# Edits to a minibinder against a Porphyromonas GCN5-related N-acetyltransferase

The target is a GCN5-related N-acetyltransferase from Porphyromonas.

Target sequence: MASNSPDSSSSTPFVSLVRMTRCDLCNEMHQSHLPTLRQLYEEAFPHSERRPWSDLEQLIGEQGAYHFFILEHPELGVVGFVTLWHFDDFYYGEHFAILPQLRNHRLGEQTLHTIKEYIGHEPIYFEVEPETLSEIAGRRINYYERNGFQVVKRDYLQPPYHREEQGVPLYIMSSEMGERDFIERVCQTLVDRVYPHF

Starting binder sequence: GDEEELERLKEEVPRDYFALRDAGSSWAEVFQFLYDKILSEETDYKLKVKERAWDFTLKVFHKEENIENGLSPDAGAGRSKFGDNL

The two are predicted to dock like this:
């Protein structure tokens, strides 16, 4: 006899990751989301914190280390996106945004949980503003700490996305403490592979 | 003591920042110089002093980045690229 389980309508609705691929860029079925996702990308991040959308599409088309995930919720539909780089033995989280009208649905914690399930045992690294810069930056670090992440490097300088802009001093957070040499290799990989060279 | 070292570093950081920038050093060169002064393994400060002085140093860079971009020195931090759901 099967155990008592909730029916499908009462299953815990949860954010899932849907990877956008080269075929999806050309597929009319998925193209209907692109204007919304592009608008979110361009509104959520200042120009200095993002590459042009056309470069992002090229990265998707190359189907290399860059993974663009649409965030989907069974009841809410498309709720945002997250972009990860999968390098040989770690992930880097580059951009993560939830549609602003959906921010009161606690979708961020669900997304972090789903990302952790997706990446398995490999560590993930991401850049974050230092907590000393503002109350919001501190609350964001605390939020990540409650979700199993920790600051692992405090002297990182993020390279600029655009010619003649300055680097940005940031912290690195990760799902694990990691060895110092490994963290330095991670940072060098980001500098070499994620950011443009002018 | 520790508090005296920290206060000295807090005076020296903006002084060094502006002296180097006025002399033509790039942002990256100033960042590396201040890193070597405060955080490198060759320095003999206690960990707590290093952390607090470096936090102050990052505030100096943030304020100067704001000014360079035409913003108030005290403008809030930008949104984090990875996660904005607080």
């Amino acid at each position: 006899m099967a155990s008592n389980s909730p029916d499908s309508s009462s299953s815990t609705p949860f954010v899932s990751l849907v990877r956008m691929t080269r075929c999806d860029l050309c597929n009319e079925m998925h193209q209907s989301h692109l204007p919304t996702l592009r608008q979110l990308y361009e509104e959520a991040f200042p120009h200095s914190e993002r590459r042009p959308w056309s470069d992002l599409e090229q990265l998707i088309g190359e189907q290399g280390a860059y993974h663009f995930f649409i965030l989907e919720h069974p009841e809410l539909g498309v709720v945002g996106f997250v972009t990860l780089w999968h390098f040989d033995d770690f992930y880097y989280g580059e951009h993560f945004a939830i549609l602003p009208q959906l921010r009161n649905h606690r979708l961020g914690e669900q997304t972090l949980h789903t990302i952790k399930e997706y990446i398995g045992h490999e560590p993930i690294y991401f850049e974050v503003e230092p907590e000393t810069l503002s109350e919001i930056a501190g609350r964001r670090i605390n939020y990540y700490e409650r979700n199993g992440f920790q600051v692992v490097k405090r002297d990182y300088l993020q390279p600029p996305y655009h010619r003649e802009e300055q680097g940005v001093p940031l912290y690195i957070m990760s799902s694990e403490m990691g060895e110092r040499d490994f963290i330095e290799r991670v940072c060098q990989t980001l500098v070499d592979r994620v950011y443009p060279h002018f | 003591g520790d508090e005296e070292e920290l206060e000295r570093l807090k005076e020296e950081v903006p002084r060094d920042y502006f002296a180097l920038r006025d002399a033509g050093s790039s942002w990256a060169e100033v960042f590396q110089f201040l890193y070597d002064k405060i955080l490198s393994e060759e320095t003999d400060y206690k960990l707590k002093v290093k952390e607090r002085a470096w936090d102050f140093t990052l505030k100096v860079f943030h304020k100067e980045e704001n000014i360079e971009n035409g913003l108030s020195p005290d403008a809030g931090a930008g949104r984090s690229k990875f996660g904005d759901n607080l």

All structures and binding effects described here are computed rather than measured.

## W27K

The edit puts lysine in place of W27, in the binder's second helix. The starting design, our first parent, has no reliable placement on the target, so the tryptophan's contacts are unknown. Predicted binding is about the same. The mutant cannot be placed reliably either, and W27 stays.

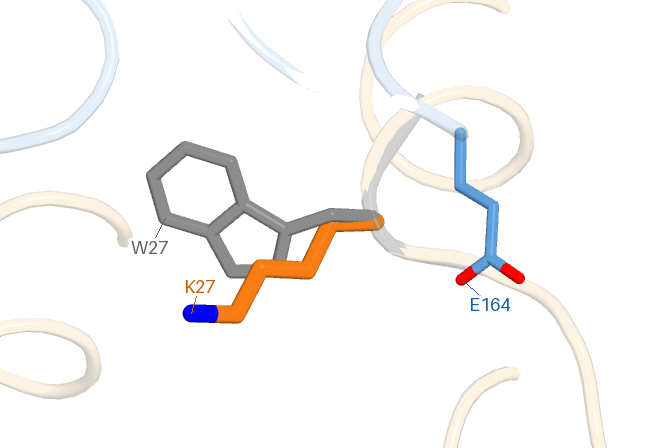
W27K near target E164, with the old binder laid onto the new pose; the old side chain is gray, the new one orange and target residues blue. In every panel, a dashed line is a polar contact in that particular model; the text goes by what most predictions agree on, which may be fewer bonds.

## D84Q

Glutamine replaces D84 in the binder's C-terminal loop, where the parent's contacts are likewise unknown. The edit is predicted to improve binding, and this mutant becomes the parent. Q84 rests against target A44, F45 and A97, while its backbone hydrogen-bonds to those of target F96 and I98. Removing the charge may make it cheaper to draw this stretch out of water and pair the backbones.

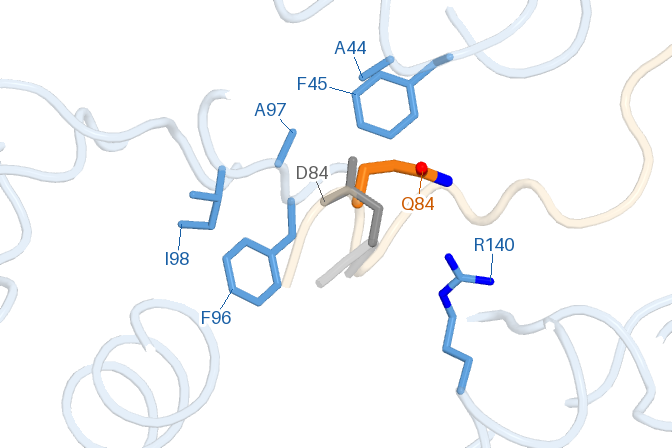
D84Q among target A44, F45, F96, A97 and I98.

## L86Q

The binder's terminal residue, L86, touches target F96, G108 and Y143, and here becomes glutamine. This is predicted to impair binding, so leucine stays. The mutant has no dependable pose, but a polar amide is probably a poor substitute for hydrocarbon beside those aromatic rings.

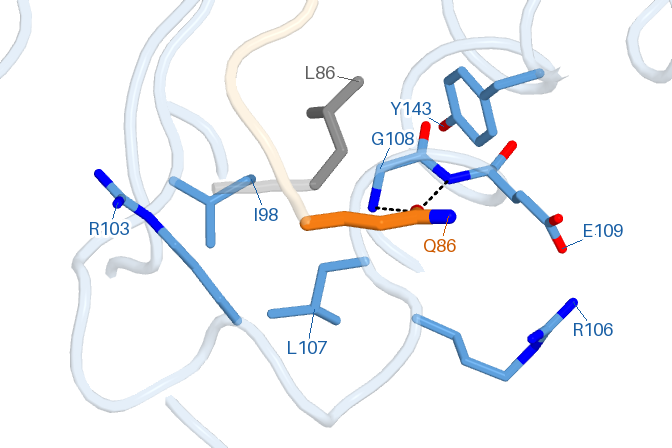
L86Q with target I98, R103, G108 and Y143.

## K81W

Tryptophan replaces binder loop residue K81. The lysine lies against target E49, H95 and Y161, hydrogen-bonds to Y92, Q158, Y161 and Y195, and forms a salt bridge with E127; its backbone pairs with that of target F96. The edit is predicted to impair binding severely and is dropped. No reliable pose remains. A bulky, neutral ring presumably cannot satisfy a polar pocket so well suited to an ammonium group.

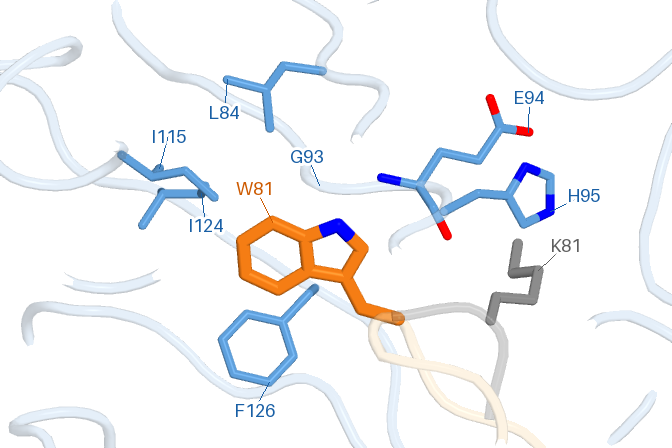
K81W with target L84, G93, E94, H95 and F126.

## F82Y

Binder F82, next along the loop, gains a hydroxyl. In the parent it nestles among target V82, L84, G93, E94, H95, F96, F126 and Y144. Predicted binding is greatly impaired, and F82 is kept. The mutant's placement is uncertain, though a likely problem is that this largely hydrophobic pocket lacks room or a partner for the hydroxyl.

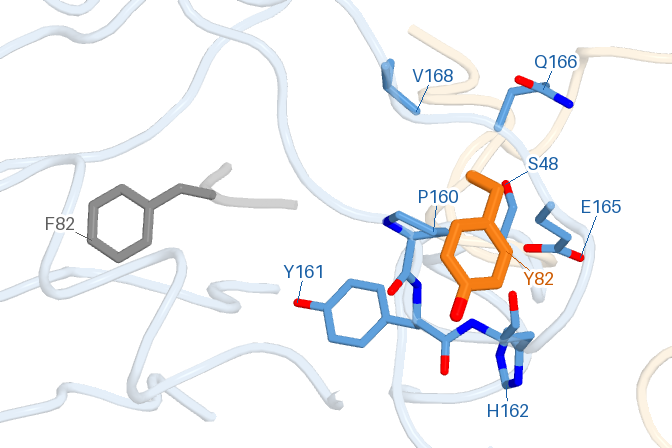
F82Y laid onto the parent's pose, with target S48, P160, Y161 and H162.

## L86Y

Tyrosine takes the place of binder L86, which sits against target F96, G108 and Y143. The change is predicted to impair binding, leaving the parent in place. Without a trustworthy pose, we can only infer that a larger, rigid, polar-tipped ring fits less well than leucine.

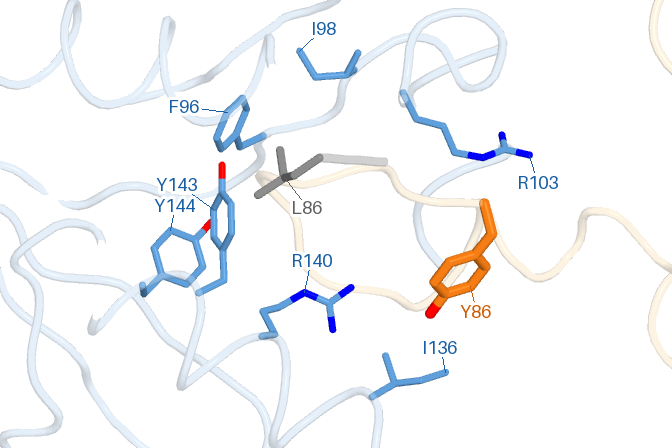
L86Y laid onto the parent's pose, with target F96, I98, R140 and Y143.

## W27N

Binder W27, which touches target Q39 in this parent, becomes asparagine. Predicted binding hardly changes, and the edit is not carried forward. N27 makes no lasting contact, suggesting that the touch on Q39 contributes little in this pose.

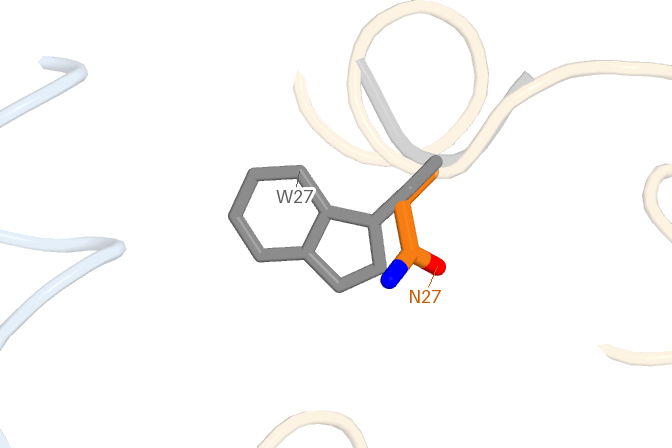
W27N with the old binder laid onto the new pose and no target residue close enough to draw.

## E65R

This edit reverses the charge of E65, a residue in the binder's third helix with no consistent target partner. It is predicted to improve binding and joins D84Q in the parent. R65 hydrogen-bonds to the backbone of target Q166 and leans on V168. Binder W27 now meets target L157 and the G167 backbone, and binder F31 meets target Y156. Arginine can donate a hydrogen bond to a backbone carbonyl, as glutamate cannot, which may help settle both helices.

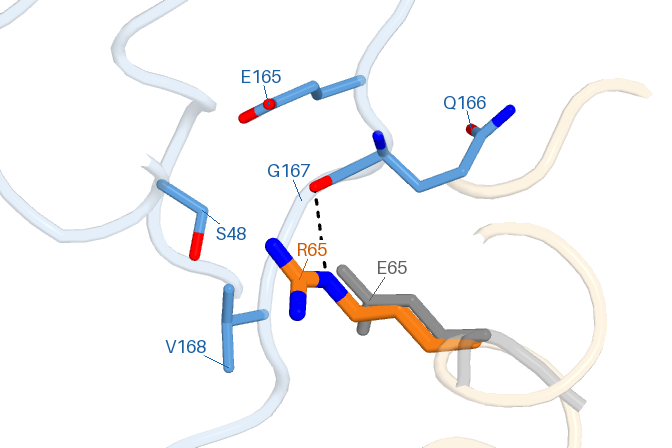
E65R with target Q166, G167 and V168, the old binder laid onto the new pose.

## G83M

Methionine replaces binder loop residue G83, whose backbone hydrogen-bonds to target R140 and the backbone of target F96. The prediction is impaired binding, so glycine stays. M83 keeps those bonds and adds packing against target F96, L112, Y143 and Y144, while binder F82 loses its packing on Y144. The contacts do not clearly explain the result; methionine may crowd its neighbour or restrict a backbone shape that glycine allows.

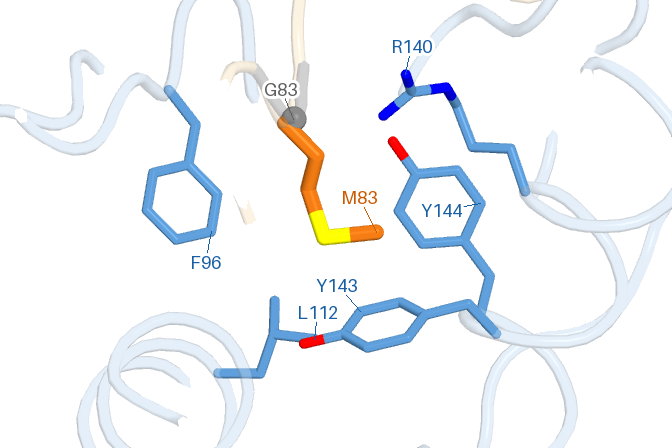
G83M among target F96, L112, R140, Y143 and Y144.

## L86Q in the parent carrying E65R

Binder L86 still touches target F96, G108 and Y143 when glutamine is tried in this parent. Again the edit is predicted to impair binding and is set aside. Q86 only grazes target R103, and binder F82 and Q84 lose their packing on target Y144 and A44, respectively. Leucine may therefore help seat the whole loop.

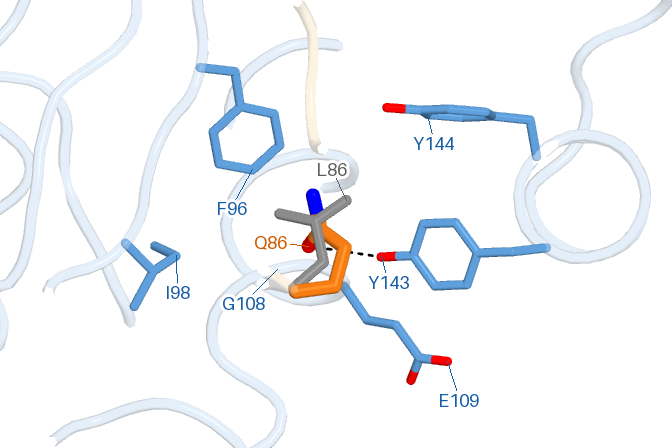
L86Q with target F96, I98, G108, Y143 and Y144.

## F82T

Threonine replaces binder F82 in the pocket lined by target V82, L84, F96, F126 and their neighbours. Binding is predicted to be impaired, and the parent stands. T82 still touches target F96 and F126 and adds a hydrogen bond to the E127 backbone, but the ring's other packing is gone. The new bond probably cannot make up for an underfilled pocket.

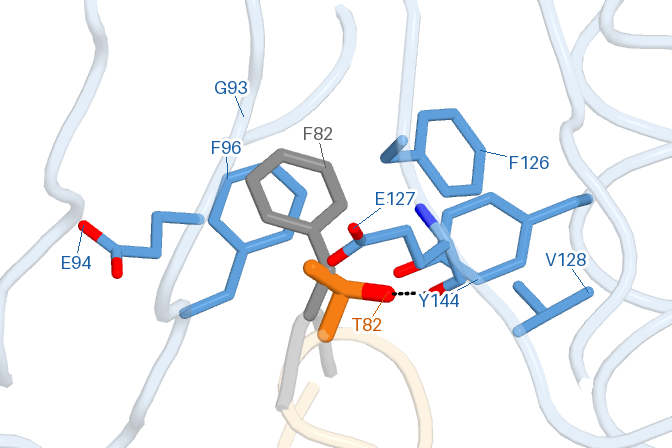
F82T with target F96, F126, E127 and Y144.

## L86G

Glycine replaces binder L86, the partner of target F96, G108 and Y143. This mutant is predicted to impair binding and is not kept. G86 holds no persistent contact, and binder W27 and R65 lose some of theirs. Together with the glutamine and tyrosine mutants, this suggests a need for a medium-sized aliphatic side chain.

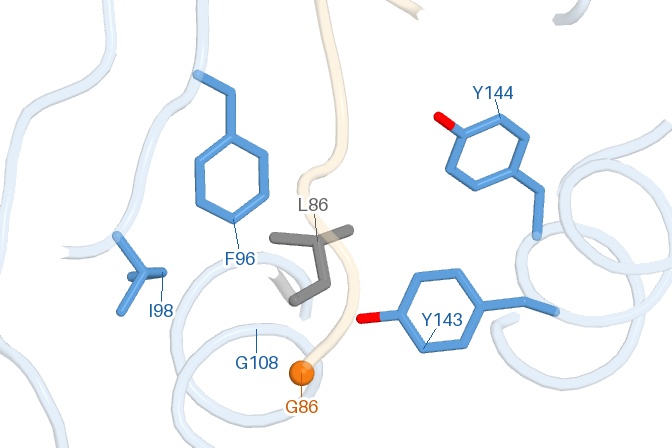
L86G with target F96, I98, G108 and Y143.

## Y35K

Y35, in the binder's second helix, lies against target D155 and is changed to lysine. Predicted binding improves, so the parent takes on this edit. K35 keeps the packing and adds a salt bridge to D155. That pairing apparently outweighs both the nearby positive charge of target K153 and the loss of binder R65's hydrogen bond to target Q166.

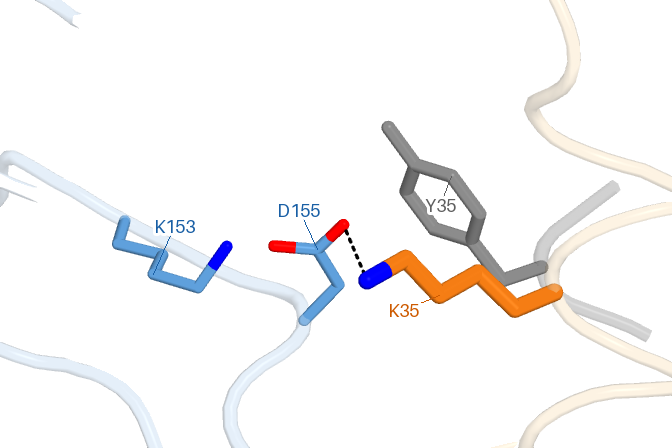
Y35K beside target K153 and D155.

## D55H

Histidine replaces D55 in the binder's third helix, where aspartate touches target T132 and hydrogen-bonds to Y171. The edit leaves predicted binding essentially level, and D55 is retained. H55 keeps only the T132 contact, while binder K59 and H62 lose contact with target L133 and P169, respectively. These interactions may individually matter little.

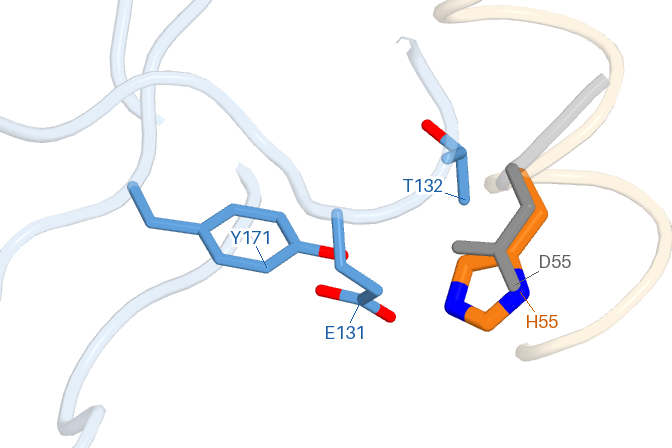
D55H with target E131, T132 and Y171.

## W54H

Binder W54, in the same helix, becomes histidine. The tryptophan hydrogen-bonds to the backbone of target R154 and rests on D155. A large impairment of binding is predicted, so W54 stays. H54 merely brushes R154, and binder W27 and D55 lose contacts with target G167 and Y171, respectively. The smaller ring probably lacks the reach to supply both the bond and the packing.

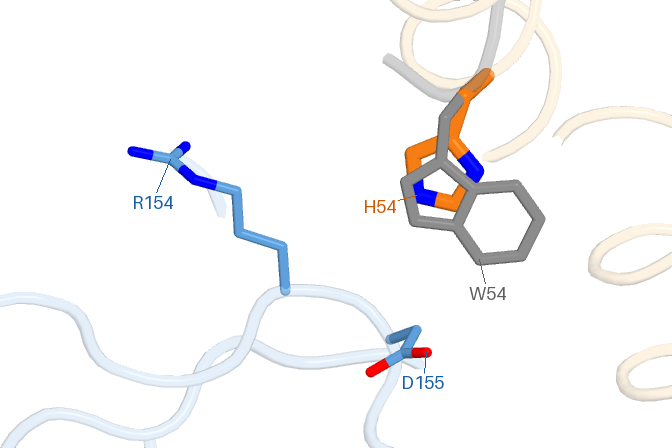
W54H beside target R154 and D155.

## F61L

Leucine replaces F61, which presses on target P169 from the binder's third helix. The edit is predicted to improve binding and is carried forward. L61 still touches P169. Binder R65 regains its hydrogen bond to target Q166 and also packs against it, although binder D55 loses its bond to target Y171. The smaller side chain may let this end of the helix sit more comfortably.

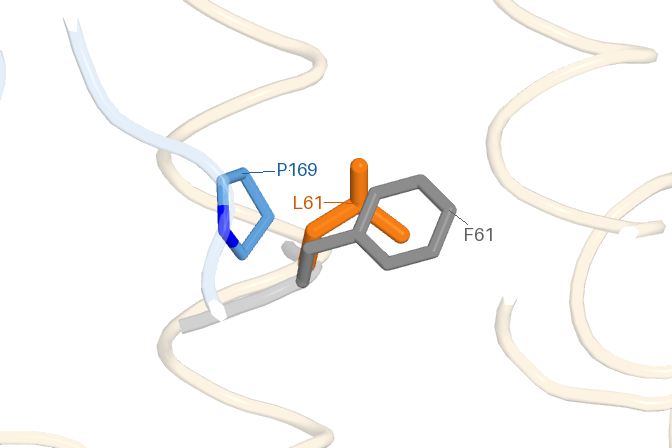
F61L against target P169.

## What this target wants from a binder

The best design in the series combines D84Q, E65R, Y35K and F61L, and is predicted to bind far better than the start, with a confidently modelled interface.

Final binder sequence: GDEEELERLKEEVPRDYFALRDAGSSWAEVFQFLKDKILSEETDYKLKVKERAWDFTLKVLHKERNIENGLSPDAGAGRSKFGQNL

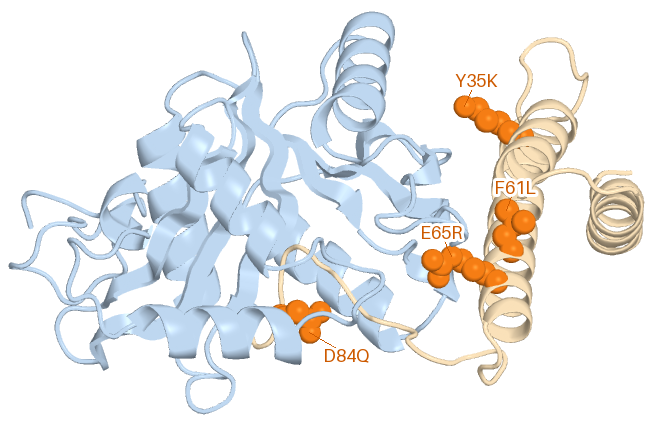
The final complex, with the target pale blue, the binder pale orange and side chains that differ from the start as orange spheres.

The predictions favor a binder whose C-terminal loop pairs its backbone with target F96 and I98 and supplies closely matched side chains. These are lysine at binder position 81 for the polar pocket around target E127, phenylalanine at 82 for the hydrophobic pocket, glycine at 83, neutral glutamine rather than aspartate at 84, and leucine at 86.

On the binder's helices, they favor tryptophan at 54 and lysine at 35 around target D155, leucine at 61 against target P169, and arginine at 65 reaching the backbone of target Q166 and G167. Binder position 55 accepts histidine. Position 27 also appears tolerant, but it is edited only before W27 gains its contacts around target L157 and G167, so that tolerance may not extend to the final design.

The edits most strongly disfavored are K81W, F82Y and W54H. The predictions also argue against shrinking binder F82, adding bulk at G83, or making L86 polar, aromatic or tiny, even when the replacement brings new contacts.